# Substitutions in a nanobody directed at an Actinoplanes response regulator

The target is a response regulator from Actinoplanes.

Target sequence: MADILVAENVLDLQDVLRRLFQRARHEVRVTGNGTDTLEQALEQAPDLLVMNPALPEIDGLEVCRRLRADLRTRDVPILILSVHQYPAEKDAARQAGADEYLGKPFHPAELLSRARVLLARNTG

Starting nanobody, numbered sequentially like the target rather than by an antibody scheme: QVQLQESGGGLVQAGGSLRLSCAASGNIFNIFIIGWYRQAPGKEREFVAGIILEFDRYADSVKGRFTISRDNAKNTVYLQMNSLKPEDTAVYYCAARTWYSPDFYWGQGTQVTVSS

Computed backbone of the complex, before any changes:
């Protein structure tokens, strides 16, 4: 049981991601832009952030940088879920502070597996 | 680009069944949403059923009567419509969305007419 923040601006995908993690018995919050993502993460640090890097308002890599700069959220695991699969994009995400990068299209089982690994890093 | 071709529409009596098909071609690898909308005369186009990844979605008005399914080998999505009612009369459109664009691709539509 973990608190997962899903930041995704495509509403149908946002809903699917919410249902996927809820079926895995997690609590899920959803946001559709970088401003709301920052606000919710800073108000209550999630156990995992799953994020589209191409968010409106504040893009996802800038969200990463800001979360890493704030003591409240600097250790939040961040999984980037992106249509971009080139090495340069993956490197930029890592440099901004993302812990994992998964491409679209993806298999739901792979997303859940990678999320599980990231969540395990925060439990003793 | 994605091309969608519907088939299977027709005239059926209330209580009957029809199965619609939507064949997808072109750059189909990038489709993550595919499904059905319908438009009755004088009404706006409305969502009927869709598949997003492995999840099915249905409009409340068709839950329990319609079933969406997919045959990945044929790149075809089906809408099984059971217990049809006159209010199901509409042009049914296949629609798809890719990972890279907010815009839907639409088929030409297939007419479904349910008589009392």
């Amino acid at each position: 049981m973990a608190d997962i923040l899903v930041a995704e601006n495509v509403l149908d995908l946002q809903d699917v991601l919410r249902r996927l993690f809820q079926r895995a018995r997690h609590e899920v919050r959803v946001t559709g832009n970088g401003t709301d993502t920052l606000e919710q993460a800073l108000e209550q640090a999630p156990d995992l952030l799953v994020m589209n890097p191409a968010l409106p308002e504040i893009d996802g890599l800038e969200v990463c940088r800001r979360l890493r700069a704030d003591l409240r959220t600097r250790d939040v695991p961040i999984l980037i879920l992106s249509v971009h699969q080139y090495p340069a994009e993956k490197d930029a995400a890592r440099q901004a502070g993302a812990d994992e990068y998964l491409g679209k299209p993806f298999h739901p089982a792979e997303l859940l597996s990678r999320a599980r690994v990231l969540l395990a890093r925060n439990t003793g | 680009q994605v091309q969608l071709q519907e088939s299977g529409g027709g005239l059926v009596q209330a209580g009957g069944s029809l199965r619609l098909s939507c064949a997808a071609s072109g750059n189909i690898f990038n489709i993550f949403i595919i499904g059905w909308y319908r438009q009755a005369p004088g009404k706006e186009r409305e969502f009927v059923a869709g598949i997003i990844l492995e999840f099915d979605r249905y409009a409340d008005s068709v839950k329990g009567r319609f079933t969406i399914s997919r045959d990945n080998a044929k790149n075809t999505v089906y809408l099984q419509m059971n217990s049809l009612k006159p209010e199901d009369t509409a042009v049914y459109y296949c629609a798809a969305r890719t990972w890279y664009s907010p815009d839907f691709y639409w088929g030409q539509g297939t007419q479904v007419t349910v008589s009392s």

All structures and effects on binding described here are a model's predictions, presumably reasonable but not measured.

## I to Y at position 33

After I to Y at position 33, the binder shows a predicted loss in affinity relative to the starting design. In CDR1, I33 rests against target D12, whereas the tyrosine variant cannot be placed reliably on the target. The larger ring may be hard to accommodate in this sequence context. The starting sequence remains the working design.

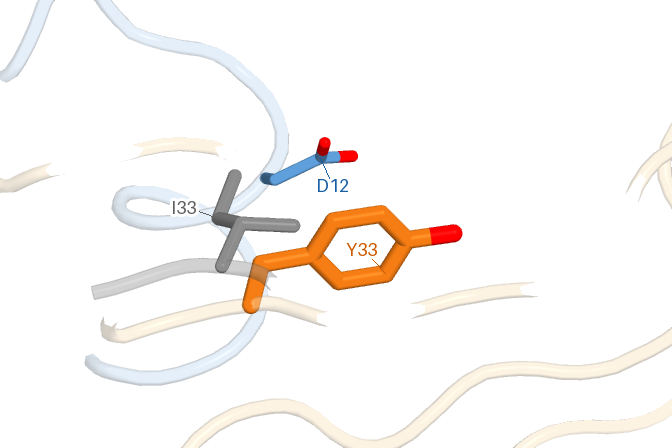
I to Y at position 33 beside target D12, with the old side chain gray, the new one orange and target residues blue. These views use one predicted model apiece and draw its polar contacts as dashes; the text goes by what most predictions agree on, which may be fewer bonds.

## E to L at position 54 and F to N at position 55

The computed verdict on this CDR2 pair is greatly reduced binding. Binder E54 originally lies against target P108, and F55 against target V16, R19, L20 and R23. The variant has no dependable bound structure. Removing an aromatic ring from this helical surface is plausibly costly, but the two substitutions cannot be separated, and neither is kept.

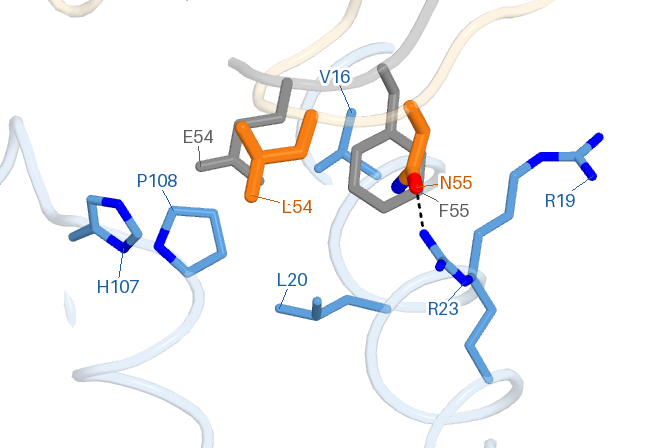
F to N at position 55 and E to L at position 54, with target V16, R19, L20, R23, H107 and P108.

## F to S at position 29 and E to D at position 54

The takeaway for these substitutions is that predicted binding deteriorates. Binder F29 and E54 start out against target P105 and P108, respectively. Shorter side chains might cover these prolines less well, although the variant's placement is too uncertain to tell. The working design is unchanged.

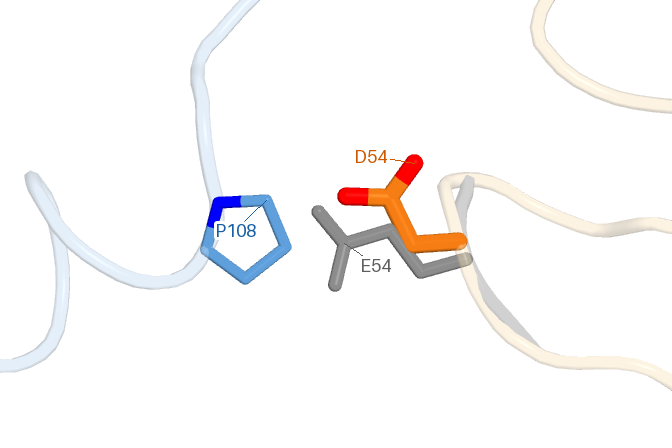
E to D at position 54, with target P108.

## L to W at position 53 and E to D at position 54

When it comes to this pair, modelled binding to the target gets better. Binder W53 retains the leucine's contacts with target V16 and F106 and also reaches P108. Position 54 meanwhile leaves that proline, and its aspartate forms a salt bridge with target R23. Broader nonpolar coverage and the new charge pair may both contribute, and both substitutions enter the working design.

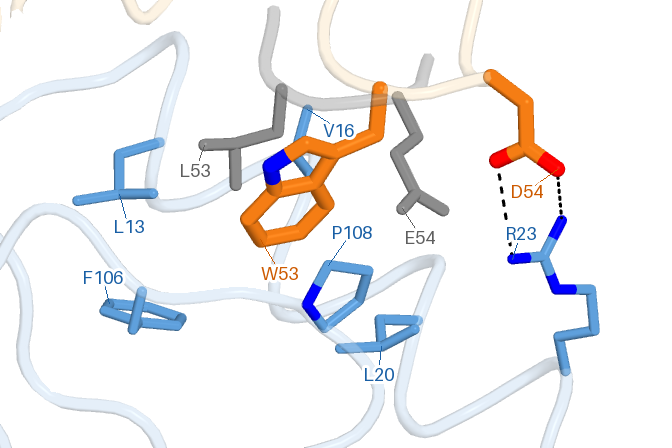
L to W at position 53 and E to D at position 54, with target L13, V16, L20, R23, F106 and P108.

## D to T at position 56

After D to T at position 56, the binder shows a computed gain in affinity over the working design. Either residue makes a backbone hydrogen bond to target R19, so the contacts do not explain the gain. T56 is carried forward.

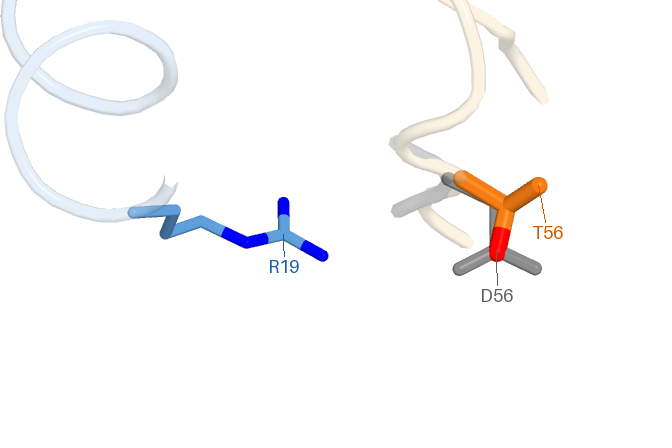
D to T at position 56, with target R19.

## F to W at position 32, W to L at position 53 and D to N at position 54

The verdict on this variant is a large reduction in predicted binding. In the working design, F32 meets target L13, W53 spans target V16, F106 and P108, and D54 pairs with target R23. No trustworthy arrangement emerges for the variant. Crowding at 32, a smaller surface at 53 or the missing charge at 54 could each be responsible, and all are discarded.

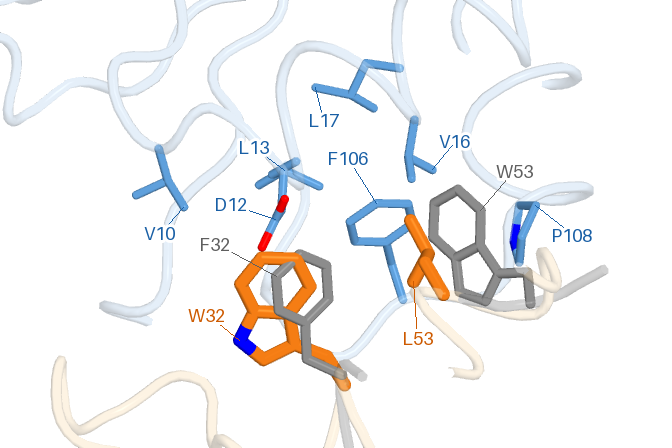
W to L at position 53 and F to W at position 32, with target V10, D12, L13, V16, L17, F106 and P108.

## N to S at position 30, F to L at position 32 and S to G at position 101

The takeaway here is that modelled binding improves. Binder N30 only grazes target P105, and S30 makes no lasting contact. L32 sits against target L13 as the phenylalanine does, while position 101 in CDR3 has no stable partner on the target before or after. Leucine may fit the nonpolar site more comfortably, but its contribution is not isolated. All three substitutions are adopted.

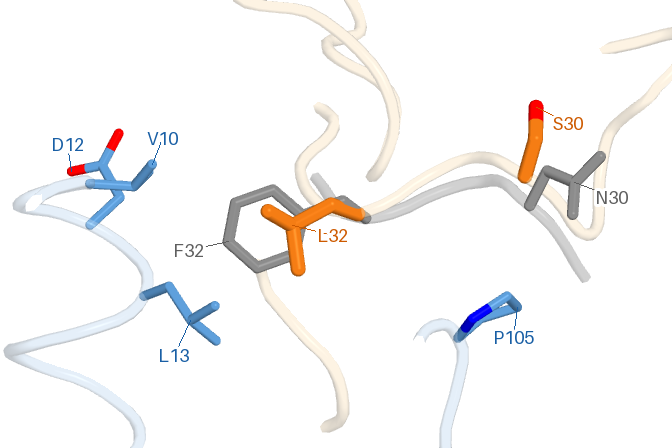
F to L at position 32 and N to S at position 30, with target V10, D12, L13 and P105.

## F to S at position 29 and W to F at position 53

With these substitutions, binding is expected to get worse. Binder position 29 brushes target P105 with either side chain, and F53 retains contact with target V16, F106 and P108. The contacts thus offer no clear cause. The smaller ring may fill its site less fully, or F29 may help shape CDR1. The working design keeps F29 and W53.

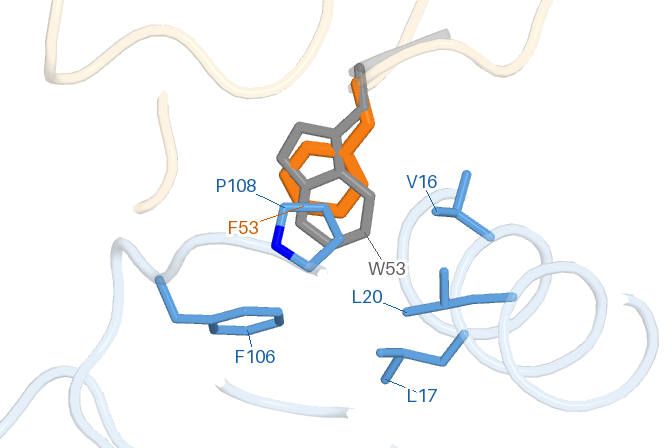
W to F at position 53, with target V16, L17, L20, F106 and P108.

## I to Y at position 33

After I to Y at position 33, the binder shows a predicted gain in affinity over the working design. Y33 touches target D12 more lightly than the isoleucine does, and the salt bridge to D12 passes from binder R57 to R97 in CDR3. The benefit may therefore be indirect. The same substitution is unfavorable in the starting sequence, which suggests that its effect depends on the changes adopted since. Y33 is retained.

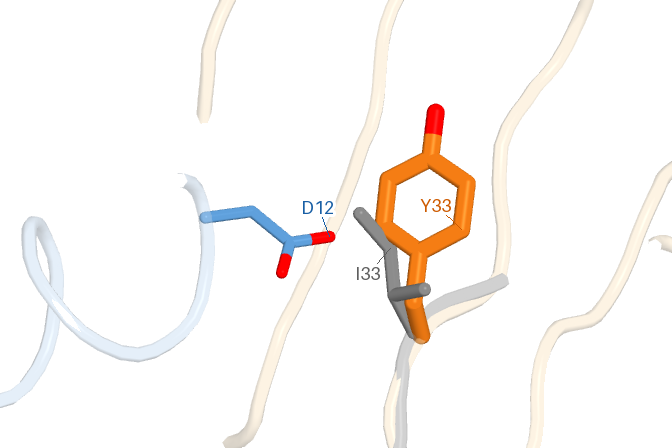
I to Y at position 33, with target D12.

## Y to R at position 100

The modelled verdict on Y to R at position 100 is reduced binding. Both CDR3 side chains lie against V83 in a target loop, and arginine adds a hydrogen bond to its backbone. That bond may not repay the loss of an aromatic face or the cost of placing a charge beside a nonpolar residue. Y100 stays.

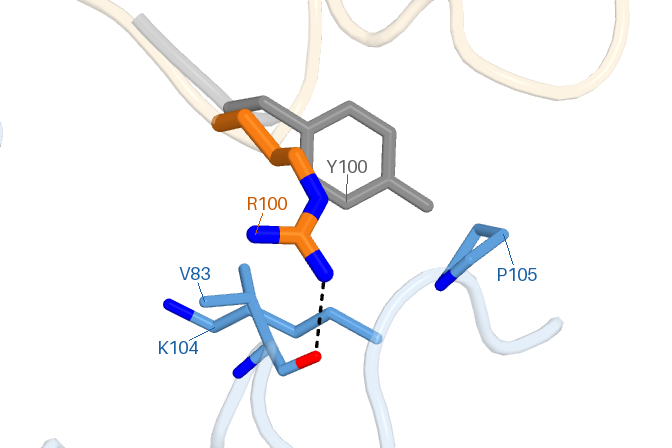
Y to R at position 100, with target V83, K104 and P105.

## R to Y at position 97

For R to Y at position 97, the takeaway is that predicted binding holds steady. Tyrosine replaces the salt bridge to target D12 with a hydrogen bond and close packing, while binder R57 resumes its own salt bridge to D12. This compensation probably accounts for the similar outcome. The working design keeps R97.

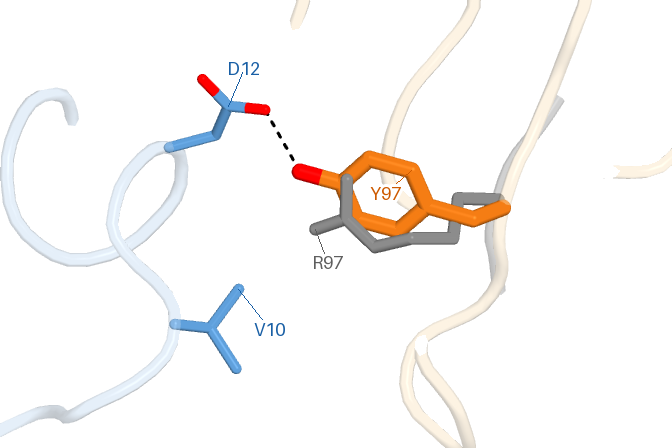
R to Y at position 97, with target V10 and D12.

## W to N at position 99

When it comes to W to N at position 99, computed binding gets much worse. The CDR3 tryptophan stretches from target L13 in a helix to K104, P105 and F106 in a loop, whereas asparagine reaches only K104. A small polar amide apparently cannot replace the indole across this broad, mostly nonpolar surface. W99 is preserved.

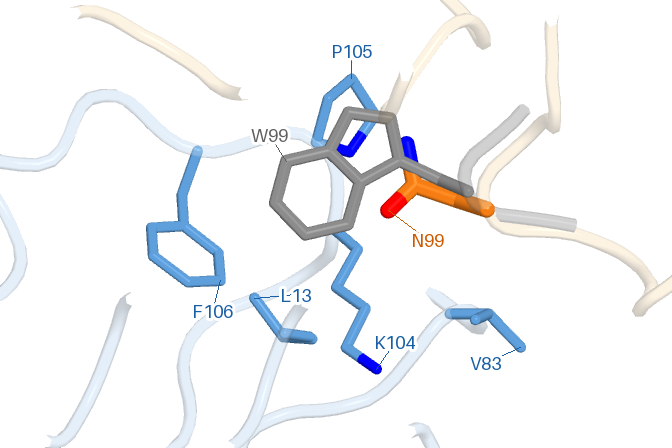
W to N at position 99, with target L13, V83, K104, P105 and F106.

## D to T at position 54

After D to T at position 54, the binder is expected to lose affinity relative to the working design. Threonine still engages target R23, but through a hydrogen bond instead of a salt bridge. Because this substitution is made alone, it suggests that the negative charge itself is useful. D54 remains.

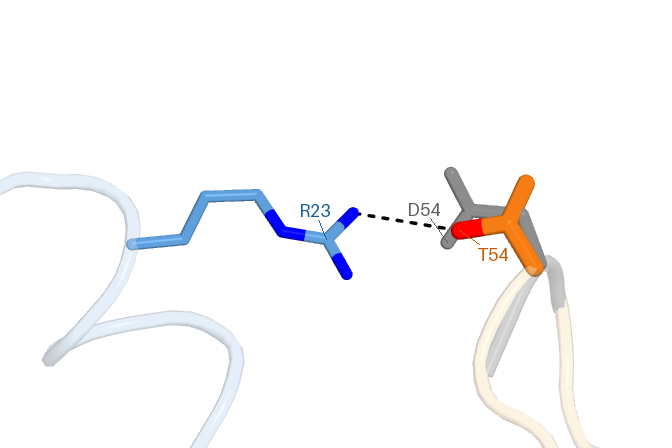
D to T at position 54, with target R23.

## F to M at position 55

The predicted verdict on F to M at position 55 is sharply reduced binding. Methionine keeps the contacts with target V16, R19 and L20 but loses R23, and binder W53 loses a contact it has in the working design with target L17. The rigid ring may both cover the helix and hold its CDR2 neighbor in position. The variant is set aside.

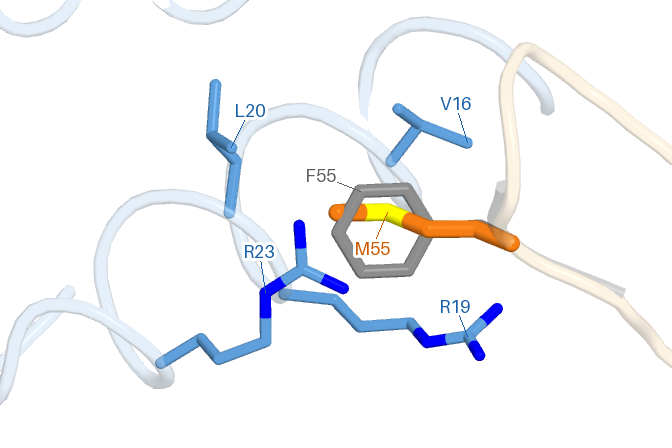
F to M at position 55, with target V16, R19, L20 and R23.

## F to L at position 55

The takeaway for F to L at position 55 is that modelled binding deteriorates severely. Leucine reaches target V16 and R19 but gives up L20 and R23, and binder W53 again parts from target L17. Together with the methionine result, this implies that hydrophobicity is insufficient without the ring's size and flat shape. F55 is kept.

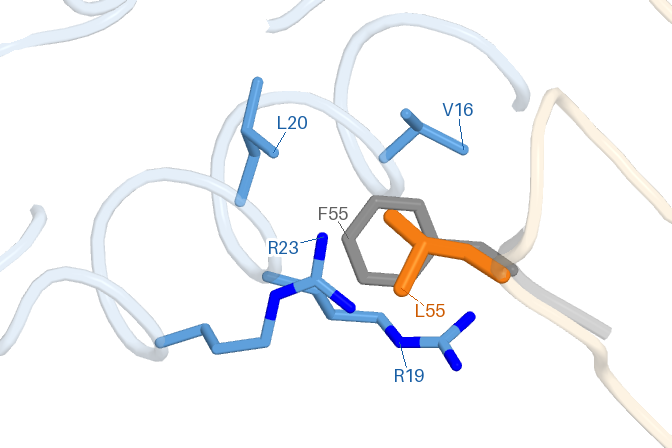
F to L at position 55, with target V16, R19, L20 and R23.

## Y to G at position 33, I to V at position 52 and D to S at position 54

With these three substitutions, predicted binding gets worse. Binder G33 makes no persistent contact, V52 keeps target V16 but loses D12, and S54 offers target R23 a hydrogen bond in place of the salt bridge. Elsewhere, binder R97 gains packing against target D12, while W53 loses target L17. The lost charge at 54 echoes the threonine variant, although any of these smaller residues could contribute. None is adopted.

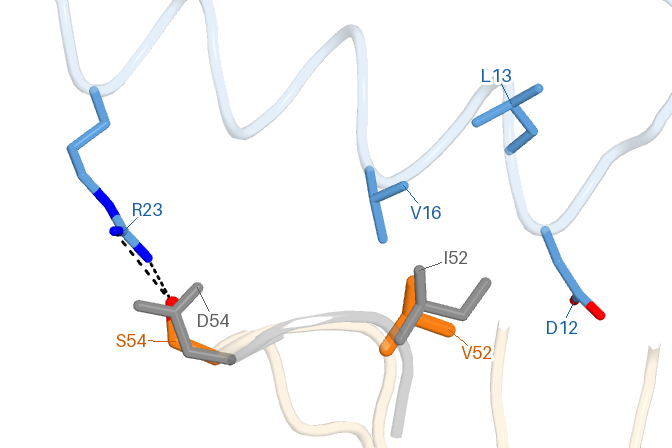
I to V at position 52 and D to S at position 54, with target D12, L13, V16 and R23.

## The resulting design and what the target favors

The best design overall carries S30, L32, Y33, W53, D54, T56 and G101. It is predicted to bind far better than the starting nanobody, and its interface is modelled with confidence.

Final sequence: QVQLQESGGGLVQAGGSLRLSCAASGNIFSILYIGWYRQAPGKEREFVAGIIWDFTRYADSVKGRFTISRDNAKNTVYLQMNSLKPEDTAVYYCAARTWYGPDFYWGQGTQVTVSS

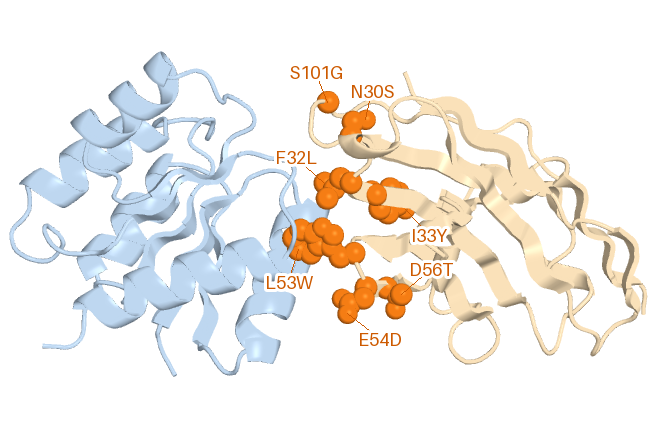
The whole final complex, with the target pale blue, the binder pale orange and side chains that differ from the start as orange spheres.

The predictions favor large aromatic side chains over the target's nonpolar surface. The clearest cases are binder F55, against target V16, R19, L20 and R23, and binder W99, against target L13, K104, P105 and F106. Binder Y100 is preferred to arginine beside target V83. W53 extends the coverage across target V16, L17, F106 and P108, although its effect is never isolated. Aliphatic binder residues complete the packing, with L32 on target L13 and I52 on target D12 and V16.

Among polar contacts, the predictions favor aspartate at binder position 54 opposite target R23, and an arginine partner for target D12, supplied by R97 or by R57 when position 97 is tyrosine. Threonine is preferred to aspartate at 56, whose backbone bond to target R19 survives the exchange, while tyrosine at 33 helps only in the later sequence context. The predictions argue against smaller, nonaromatic residues at 55 or 99, against neutralizing position 54, and against trading the ring at 100 for arginine's extra hydrogen bond.